# Fitting a helical minibinder to a bacterial peptidase

How do you bind a surface that is greasy, polar and charged within a small area? This site on a Bacteroidota peptidase offers strands bearing leucine, phenylalanine and glutamate, beside a helix where polar residues lie between opposite charges. A binder must cover the nonpolar parts and compensate the polar groups for any water it displaces.

Target sequence: MGTSLWKVTALRDNSKLKKGMSAEIFQANSVNKPSQRVICENLNSKYGTSISEGSCGLTNFDIIKLS

Our starting design is a 94-residue, two-helix minibinder rich in arginine and lysine: HKRAKLRHYRRLLRLFRRRIKELKRILKRQAKKLKKLKKALKKAKGKKKKKAKKLKAAIAQTRANMRINRRNLRQYRRAMRNKRRAMRRLRASA

Predicted complex (target, then binder):
Amino acid sequence: MGTSLWKVTALRDNSKLKKGMSAEIFQANSVNKPSQRVICENLNSKYGTSISEGSCGLTNFDIIKLS
Amino acid sequence: HKRAKLRHYRRLLRLFRRRIKELKRILKRQAKKLKKLKKALKKAKGKKKKKAKKLKAAIAQTRANMRINRRNLRQYRRAMRNKRRAMRRLRASA
């Protein structure tokens, strides 16, 4: 298990989530996509927003493995 | 192919450098925000219960955001070192 880098991009507006918001997320010791909780945390930390975890369901994102 | 792989590494390094700069700016702003919130809390504590409660929540959220940003910054720095080492090896290979 190594570190993977993912890019997530919002495909649509959903409450405080805005289409086009994006984050690059490292997943340590995991081959899995980032969870909705992790996506929410990374977007809020990047943009200074208060997006709820419920707004960050995985179907709202384009999720690409960068490495 | 070697050339394509080097271009890919260079693109990743540019992304990492941009993200590191962005994280440093965000962390600097958050540190200033945290100082202001702590000052405001000290003035409100014991006198303005509702305001103090809101300020404690804002401090906790700012600290949580800073923790995530610091972790990400460490990860980008590590990733940059690893990619630079990989590029040196690739350039040295026949």
């Amino acid at each position: 298990m190594g570190t993977s880098l993912w890019k997530v991009t919002a495909l649509r507006d959903n409450s405080k989530l805005k289409k086009g918001m994006s984050a690059e997320i490292f997943q340590a010791n995991s081959v899995n996509k980032p969870s909705q909780r992790v996506i929410c945390e990374n977007l809020n930390s990047k943009y200074g927003t208060s997006i709820s975890e419920g707004s960050c369901g995985l179907t709202n994102f384009d999720i690409i493995k960068l490495s | 192919h070697k050339r394509a792989k080097l271009r890919h590494y260079r693109r990743l390094l540019r992304l990492f450098r941009r993200r590191i700069k962005e994280l440093k700016r965000i962390l600097k702003r958050q540190a200033k925000k945290l100082k202001k919130l702590k000052k405001a809390l000290k003035k409100a504590k014991g006198k303005k219960k509702k305001k103090a409660k809101k300020l404690k929540a804002a401090i906790a959220q700012t600290r949580a955001n800073m923790r995530i940003n610091r972790r990400n910054l460490r990860q980008y720095r590590r990733a940059m070192r690893n990619k630079r080492r990989a590029m040196r090896r690739l350039r040295a290979s026949a």

All structures and binding outcomes here are predictions, with no measured affinities behind them. Each trial makes substitutions in the best binder so far, called the template, and is compared with it.

## Trial 1: E22L

Q: Is the binder with E22L weaker or stronger?

A: Neither, by prediction. Glu22, in the binder's first helix, only grazes the target's Lys46. Leucine removes the charge and finds no lasting partner. The template stands.

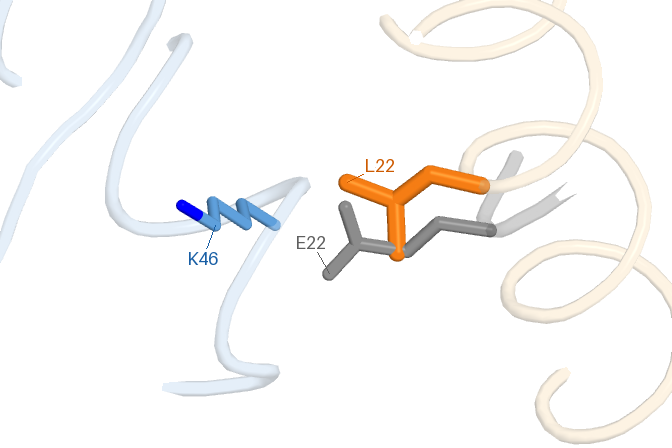
E22L near the target's Lys46, with the old side chain gray, the new one orange and target residues blue. The close-ups each come from a single predicted structure, whose polar contacts are dashed; the text goes by what most predictions agree on, which may be fewer bonds.

## Trial 2: I26M

Q: Does binding survive I26M intact?

A: Yes, predicted binding is intact. Ile26, one turn along, brushes the target's Ser45 and Lys46. Flexible methionine settles against Lys46, but the closer contact brings no clear benefit, and Ile26 stays.

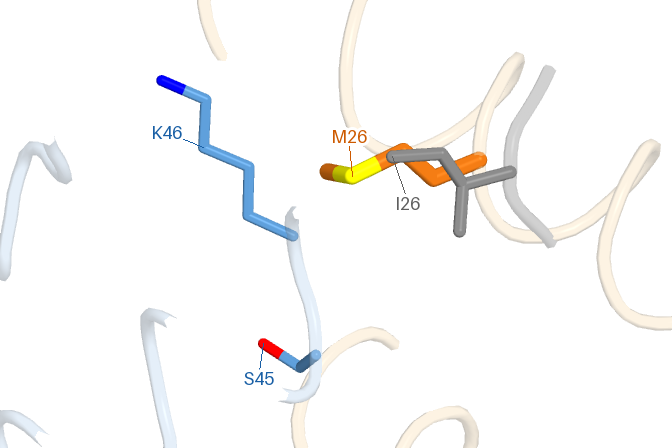
I26M with the target's Ser45 and Lys46.

## Trial 3: R19Q

Q: Imagine the template changed only by R19Q. How does its affinity compare?

A: Predicted affinity is higher. Arg19, in the first helix, forms a salt bridge with the target's Glu24 but also sits near its positive Lys46. Glutamine hydrogen-bonds to Glu24 and rests against it, plausibly keeping a partner while shedding the repulsion. The binder's Leu15 also meets the target's Leu5. R19Q enters the template.

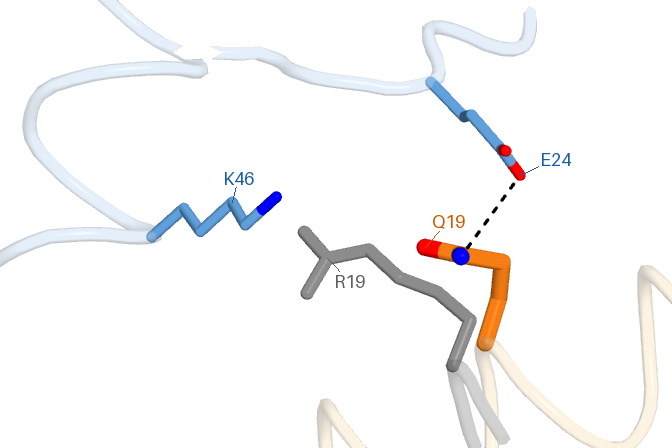
R19Q with the target's Glu24 and Lys46.

## Trial 4: R29Y

Q: How would you describe the impact of R29Y on binding?

A: Negligible, the prediction says. Arg29, in the first helix, skims the target's Lys46, and tyrosine makes no sustained contact. The position seems peripheral, and Arg29 stays.

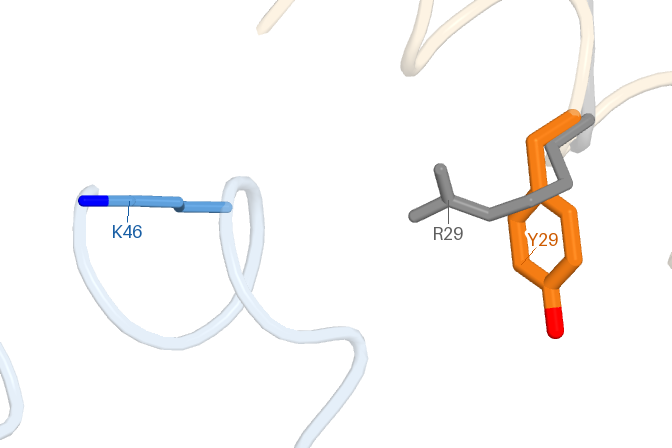
R29Y near the target's Lys46.

## Trial 5: A79L

Q: In which direction does A79L shift affinity?

A: Sharply downward, by prediction. Ala79, in the second helix, lies against the target's Phe26. With leucine, the binder has no reliably modelled placement. Leucine ordinarily suits an aromatic neighbour, so the likely problem is lack of room. We keep alanine.

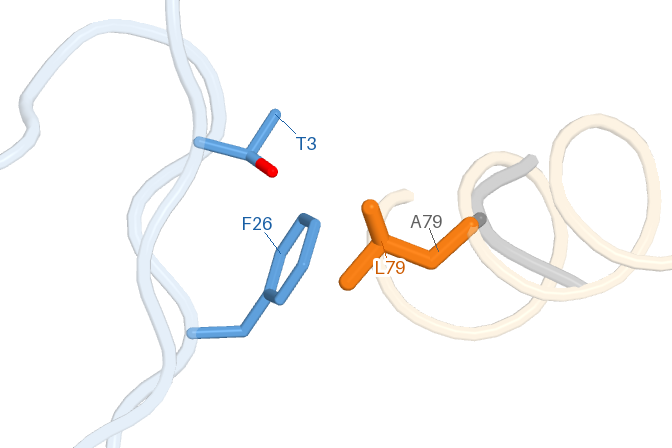
A79L laid onto the earlier design's pose, with the target's Thr3 and Phe26.

## Trial 6: E22M

Q: Should we prioritize E22M when choosing binders to make?

A: Yes, predicted binding rises. Yet methionine, like glutamate, only grazes the target's Lys46, so the contacts do not explain the gain. Nor does charge removal alone, since leucine made no difference in the earlier template. Met22 is carried forward.

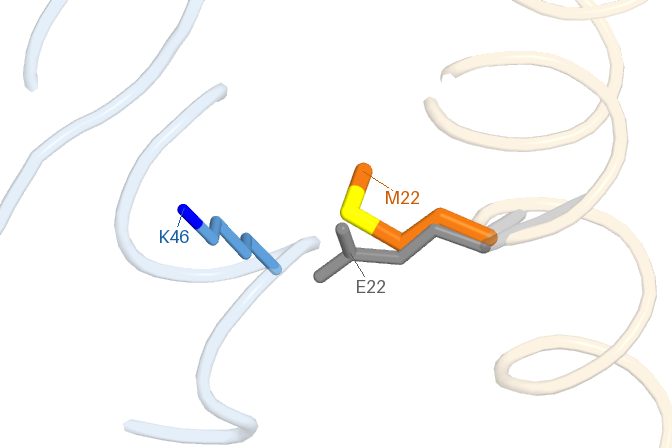
E22M beside the target's Lys46.

## Trial 7: Q19E

Q: Weaker or stronger with Q19E?

A: Much weaker, by prediction. Glutamate still lies against the target's Glu24, but the hydrogen bond is gone and like charges meet. Since the shape hardly changes, replacing a donor with a repelling group at this reach is the likely cause. Gln19 stays.

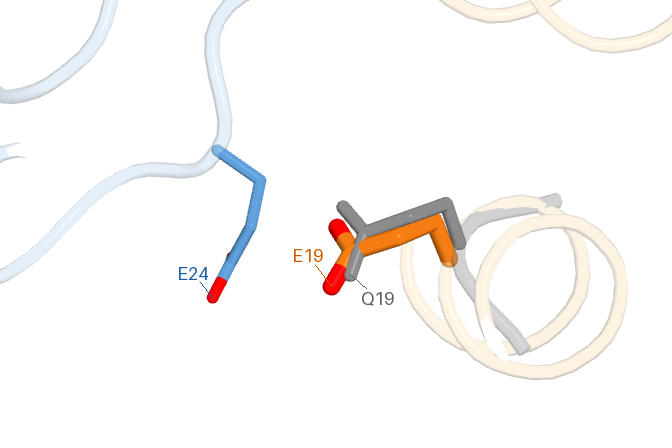
Q19E with the target's Glu24.

## Trial 8: Q19R/A92R

Q: Does binding come through Q19R/A92R intact?

A: No, it is predicted to weaken. Arg19 restores the salt bridge to the target's Glu24, while position 92, late in the second helix, stays clear of the target. The loss agrees with trial 3, though A92R may contribute. Neither is kept.

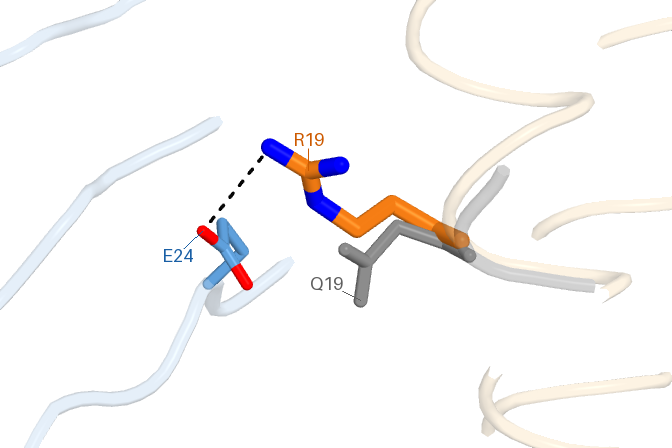
Q19R with the target's Glu24.

## Trial 9: H1S/N69A

Q: Picture the template with only H1S/N69A changed. How does its affinity compare?

A: Predicted affinity is far higher. Position 1, at the binder's tip, has no lasting contact before or after. In the second helix, Asn69 lies against the target's Ser45 and hydrogen-bonds to it, backbone included; Ala69 bonds to Ser45 through its own backbone instead.

The binder's Asn65 gains contact with the target's Asn44 and a backbone hydrogen bond to its Ser45, and the binder's Lys33 bonds to the target's Gly48 backbone. A smaller residue may let the helices sit closer, but neither substitution is tested alone. Both enter the template.

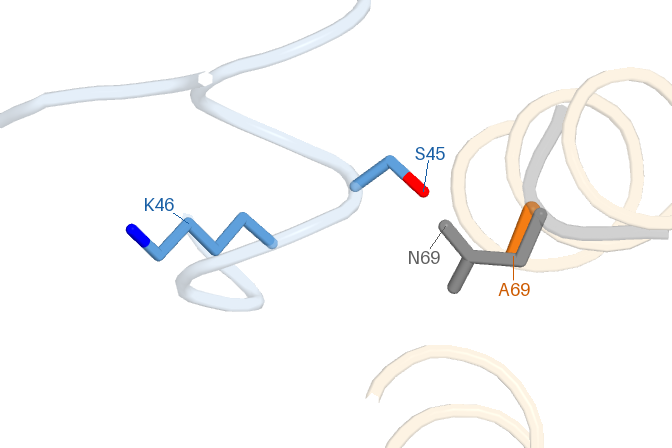
N69A with the target's Ser45 and Lys46.

## Trial 10: I68V

Q: What impact does I68V have on binding?

A: Little or none is predicted. Valine, one carbon shorter, preserves this second-helix position's contacts with the target's Glu41 and Ser45. The extra carbon appears dispensable, but without a gain Ile68 stays.

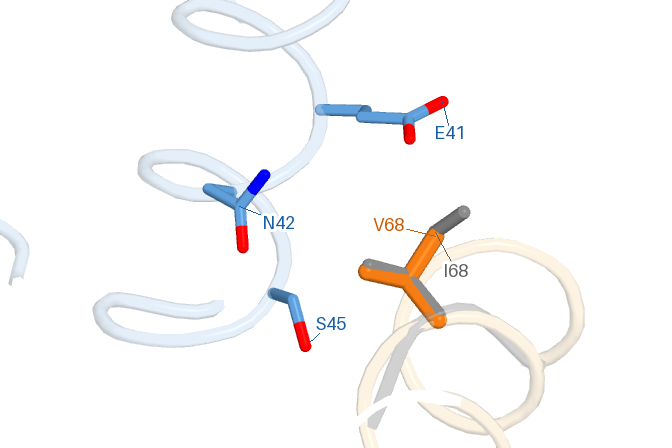
I68V with the target's Glu41, Asn42 and Ser45.

## Trial 11: K53A

Q: Which way does K53A move affinity?

A: Neither way, by prediction. Position 53, in the second helix, engages the target as neither lysine nor alanine, so little is at stake. The template stands.

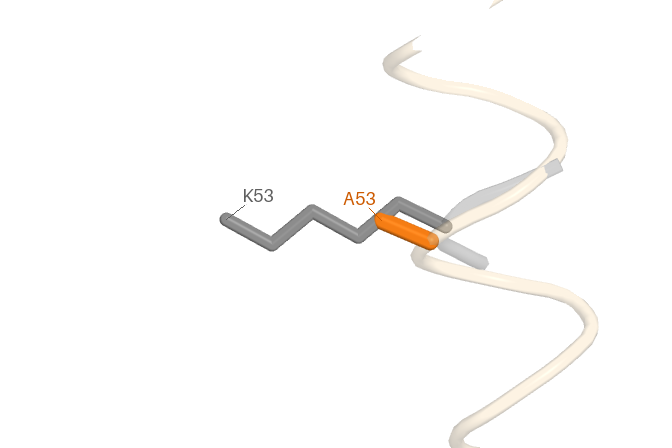
K53A, with no target residue close enough to draw.

## Trial 12: R17K/I68V

Q: Does R17K/I68V deserve priority?

A: Not particularly, as predicted binding is unchanged. Position 17, in the first helix, keeps its charge and remains off the interface, while Val68 again meets the target's Glu41 and Ser45. Neither is adopted.

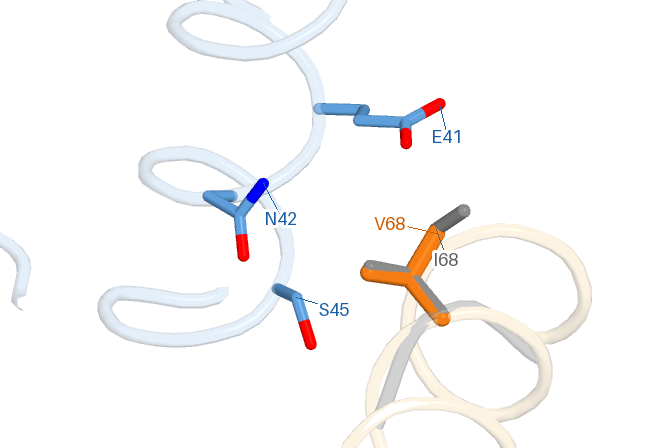
I68V, paired here with R17K, beside the target's Glu41, Asn42 and Ser45.

## Trial 13: N65Y/Q75I

Q: Is the binder with N65Y/Q75I weaker or stronger?

A: It is predicted to be far weaker. Both positions lie in the second helix. Asn65 hydrogen-bonds to the target's Asn44 and Thr49 backbones and nestles against its Ser45, while Gln75 leans on its Phe26. The variant finds no dependable pose. Tyrosine may be too bulky for that polar niche, but isoleucine could also be responsible. Both are discarded.

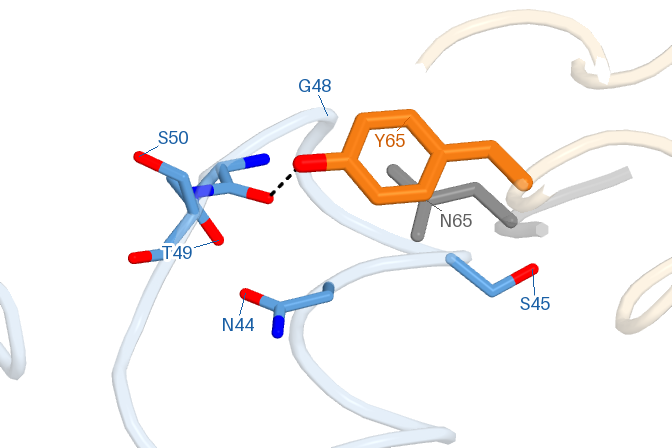
N65Y with the target's Asn44, Ser45, Gly48, Thr49 and Ser50.

## Trial 14: K33T

Q: Does binding survive K33T?

A: Yes, intact in the prediction. Shorter threonine loses the hydrogen bond from first-helix Lys33 to the target's Gly48 backbone. The binder's Gln30 gains one to the target's Ser45 backbone, which may compensate. Lys33 stays.

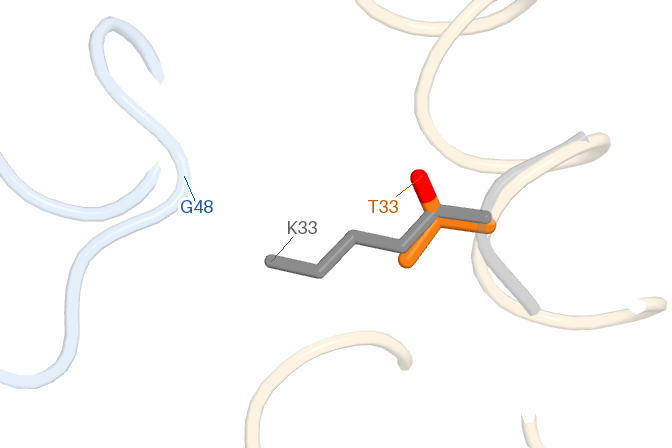
K33T near the target's Gly48.

## Trial 15: Q61R/Y76K

Q: Suppose only Q61R/Y76K changes. How does affinity compare with the template's?

A: Predicted affinity is far lower, and the binder sits differently. In the second helix, Gln61 touches the target's Ser50 and Tyr76 lies against its Phe26. Arg61 has no stable partner, and Lys76 hydrogen-bonds to the target's Ser45 instead. Losing the aromatic pairing is a plausible cause, though the two substitutions cannot be separated. Neither is kept.

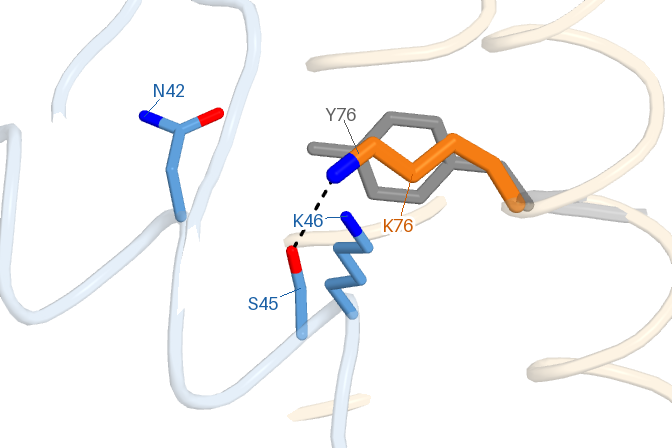
Y76K with the target's Asn42, Ser45 and Lys46, the old binder laid onto the new pose.

## Trial 16: R18M

Q: How would you describe the effect of R18M?

A: Negligible, by prediction. Neither side chain holds the target from this first-helix position. Nearby, the binder's Phe16 gains contact with the target's Phe26, while its Leu15 loses the target's Leu5. Arg18 stays.

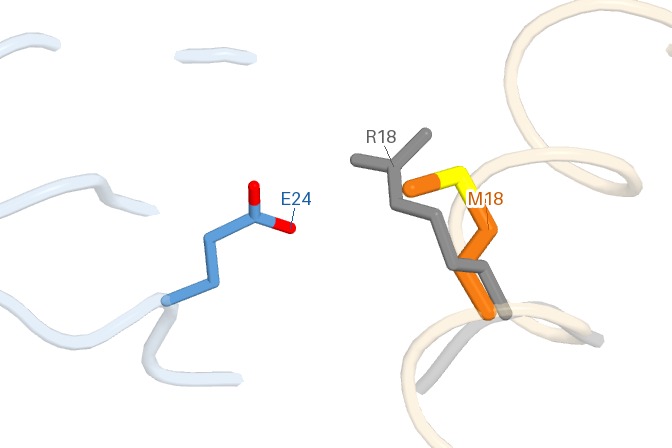
R18M near the target's Glu24.

## Trial 17: M22E/I68V

Q: In which direction does M22E/I68V shift affinity?

A: Predicted affinity holds level. In this template Met22 rests on the target's Lys46; glutamate loses that contact, while Val68 preserves those with the target's Glu41 and Ser45. Methionine's earlier advantage may therefore depend on the surrounding design. The template stands.

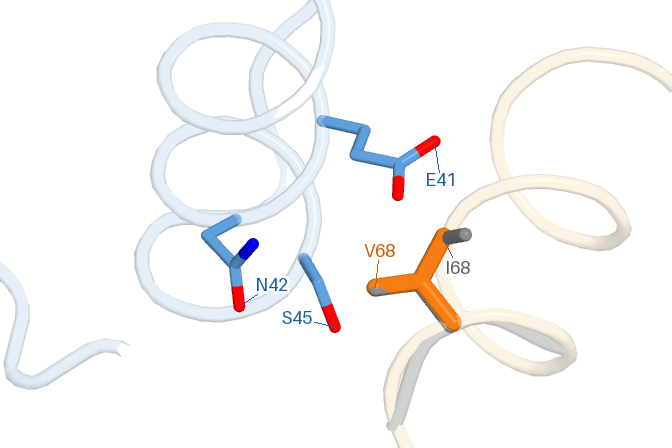
I68V, paired here with M22E, beside the target's Glu41, Asn42 and Ser45.

## Trial 18: L15I

Q: Should we prioritize L15I?

A: There is no particular reason to, since predicted binding is unchanged. Both isomers reach the target's Leu5 from the first helix, suggesting that this nonpolar contact tolerates either branching pattern. Leu15 stays.

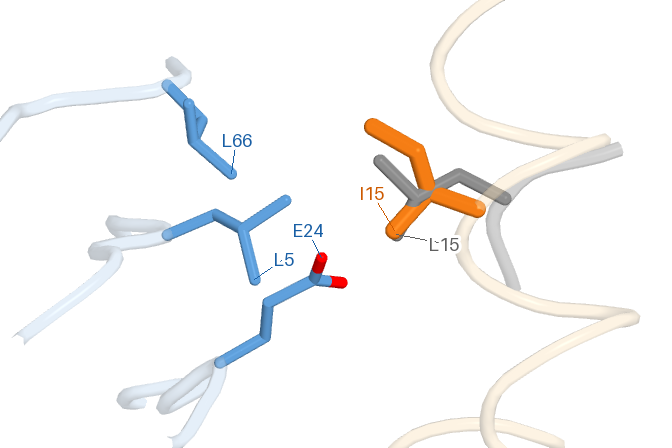
L15I with the target's Leu5, Glu24 and Leu66.

## Trial 19: Q19D

Q: Weaker or stronger with Q19D?

A: Neither, by prediction. Like glutamate, aspartate loses the hydrogen bond and puts negative charge beside the target's Glu24. However, the binder's Arg11 gains a hydrogen bond to the target's Leu66 backbone, and its Phe16 meets the target's Phe26. Those contacts, the shorter side chain or the template's changes since trial 7 may soften the cost. Gln19 stays.

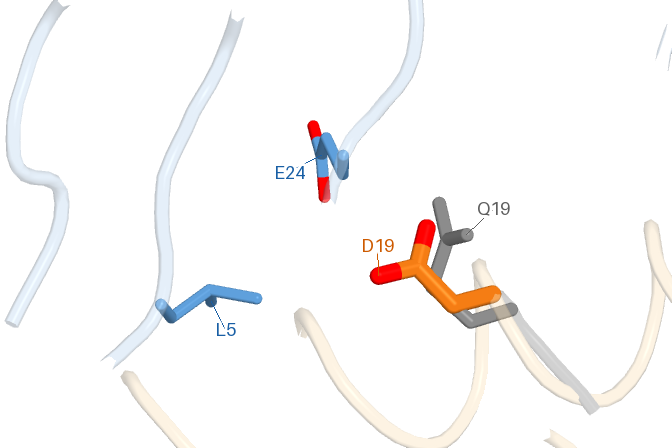
Q19D with the target's Leu5 and Glu24.

## The resulting design

The best design comes from trial 9 and carries H1S/R19Q/E22M/N69A. It is predicted to bind far better than the start, with a confidently modelled interface.

Final sequence: SKRAKLRHYRRLLRLFRRQIKMLKRILKRQAKKLKKLKKALKKAKGKKKKKAKKLKAAIAQTRANMRIARRNLRQYRRAMRNKRRAMRRLRASA

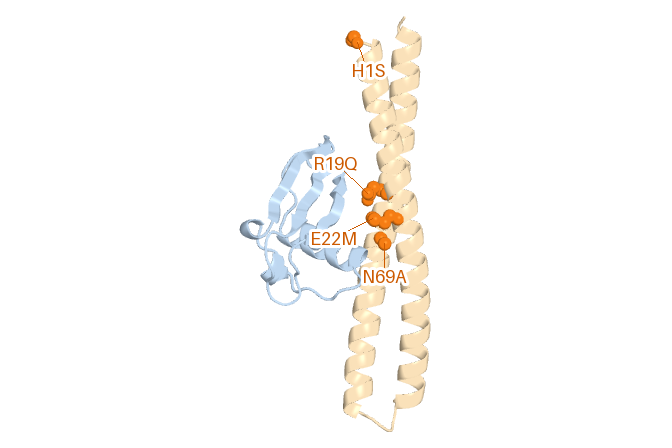
The whole final complex, with the target pale blue, the binder pale orange and side chains that differ from the start as orange spheres.

## What this target wants

Against the target's helix, the predictions favor a close fit from the binder's second helix: a compact polar Asn65 bonding to backbone, a branched isoleucine or valine at 68, and a small Ala69, whose benefit is seen only together with H1S. The binder's Arg71 and Asn72 pair with the target's Glu41 and Asn42, though neither is varied.

Around the target's Phe26, the predictions favor keeping the binder's Gln75, aromatic Tyr76 and small Ala79. Leucine at 79 is predicted to weaken binding greatly, as are N65Y/Q75I and Q61R/Y76K, so these are best avoided.

In the binder's first helix, they favor a neutral hydrogen-bond donor, Gln19, opposite the target's Glu24. Arginine does less well despite its salt bridge, and glutamate does far worse, although aspartate is tolerated in the final template. Leucine or isoleucine at 15 suits the target's Leu5, while the binder's Met22 and Ile26 cover the target's Lys46, with methionine a less certain preference. Across these predictions, size and fit at the close contacts are a better guide than simply adding salt bridges or hydrogen bonds.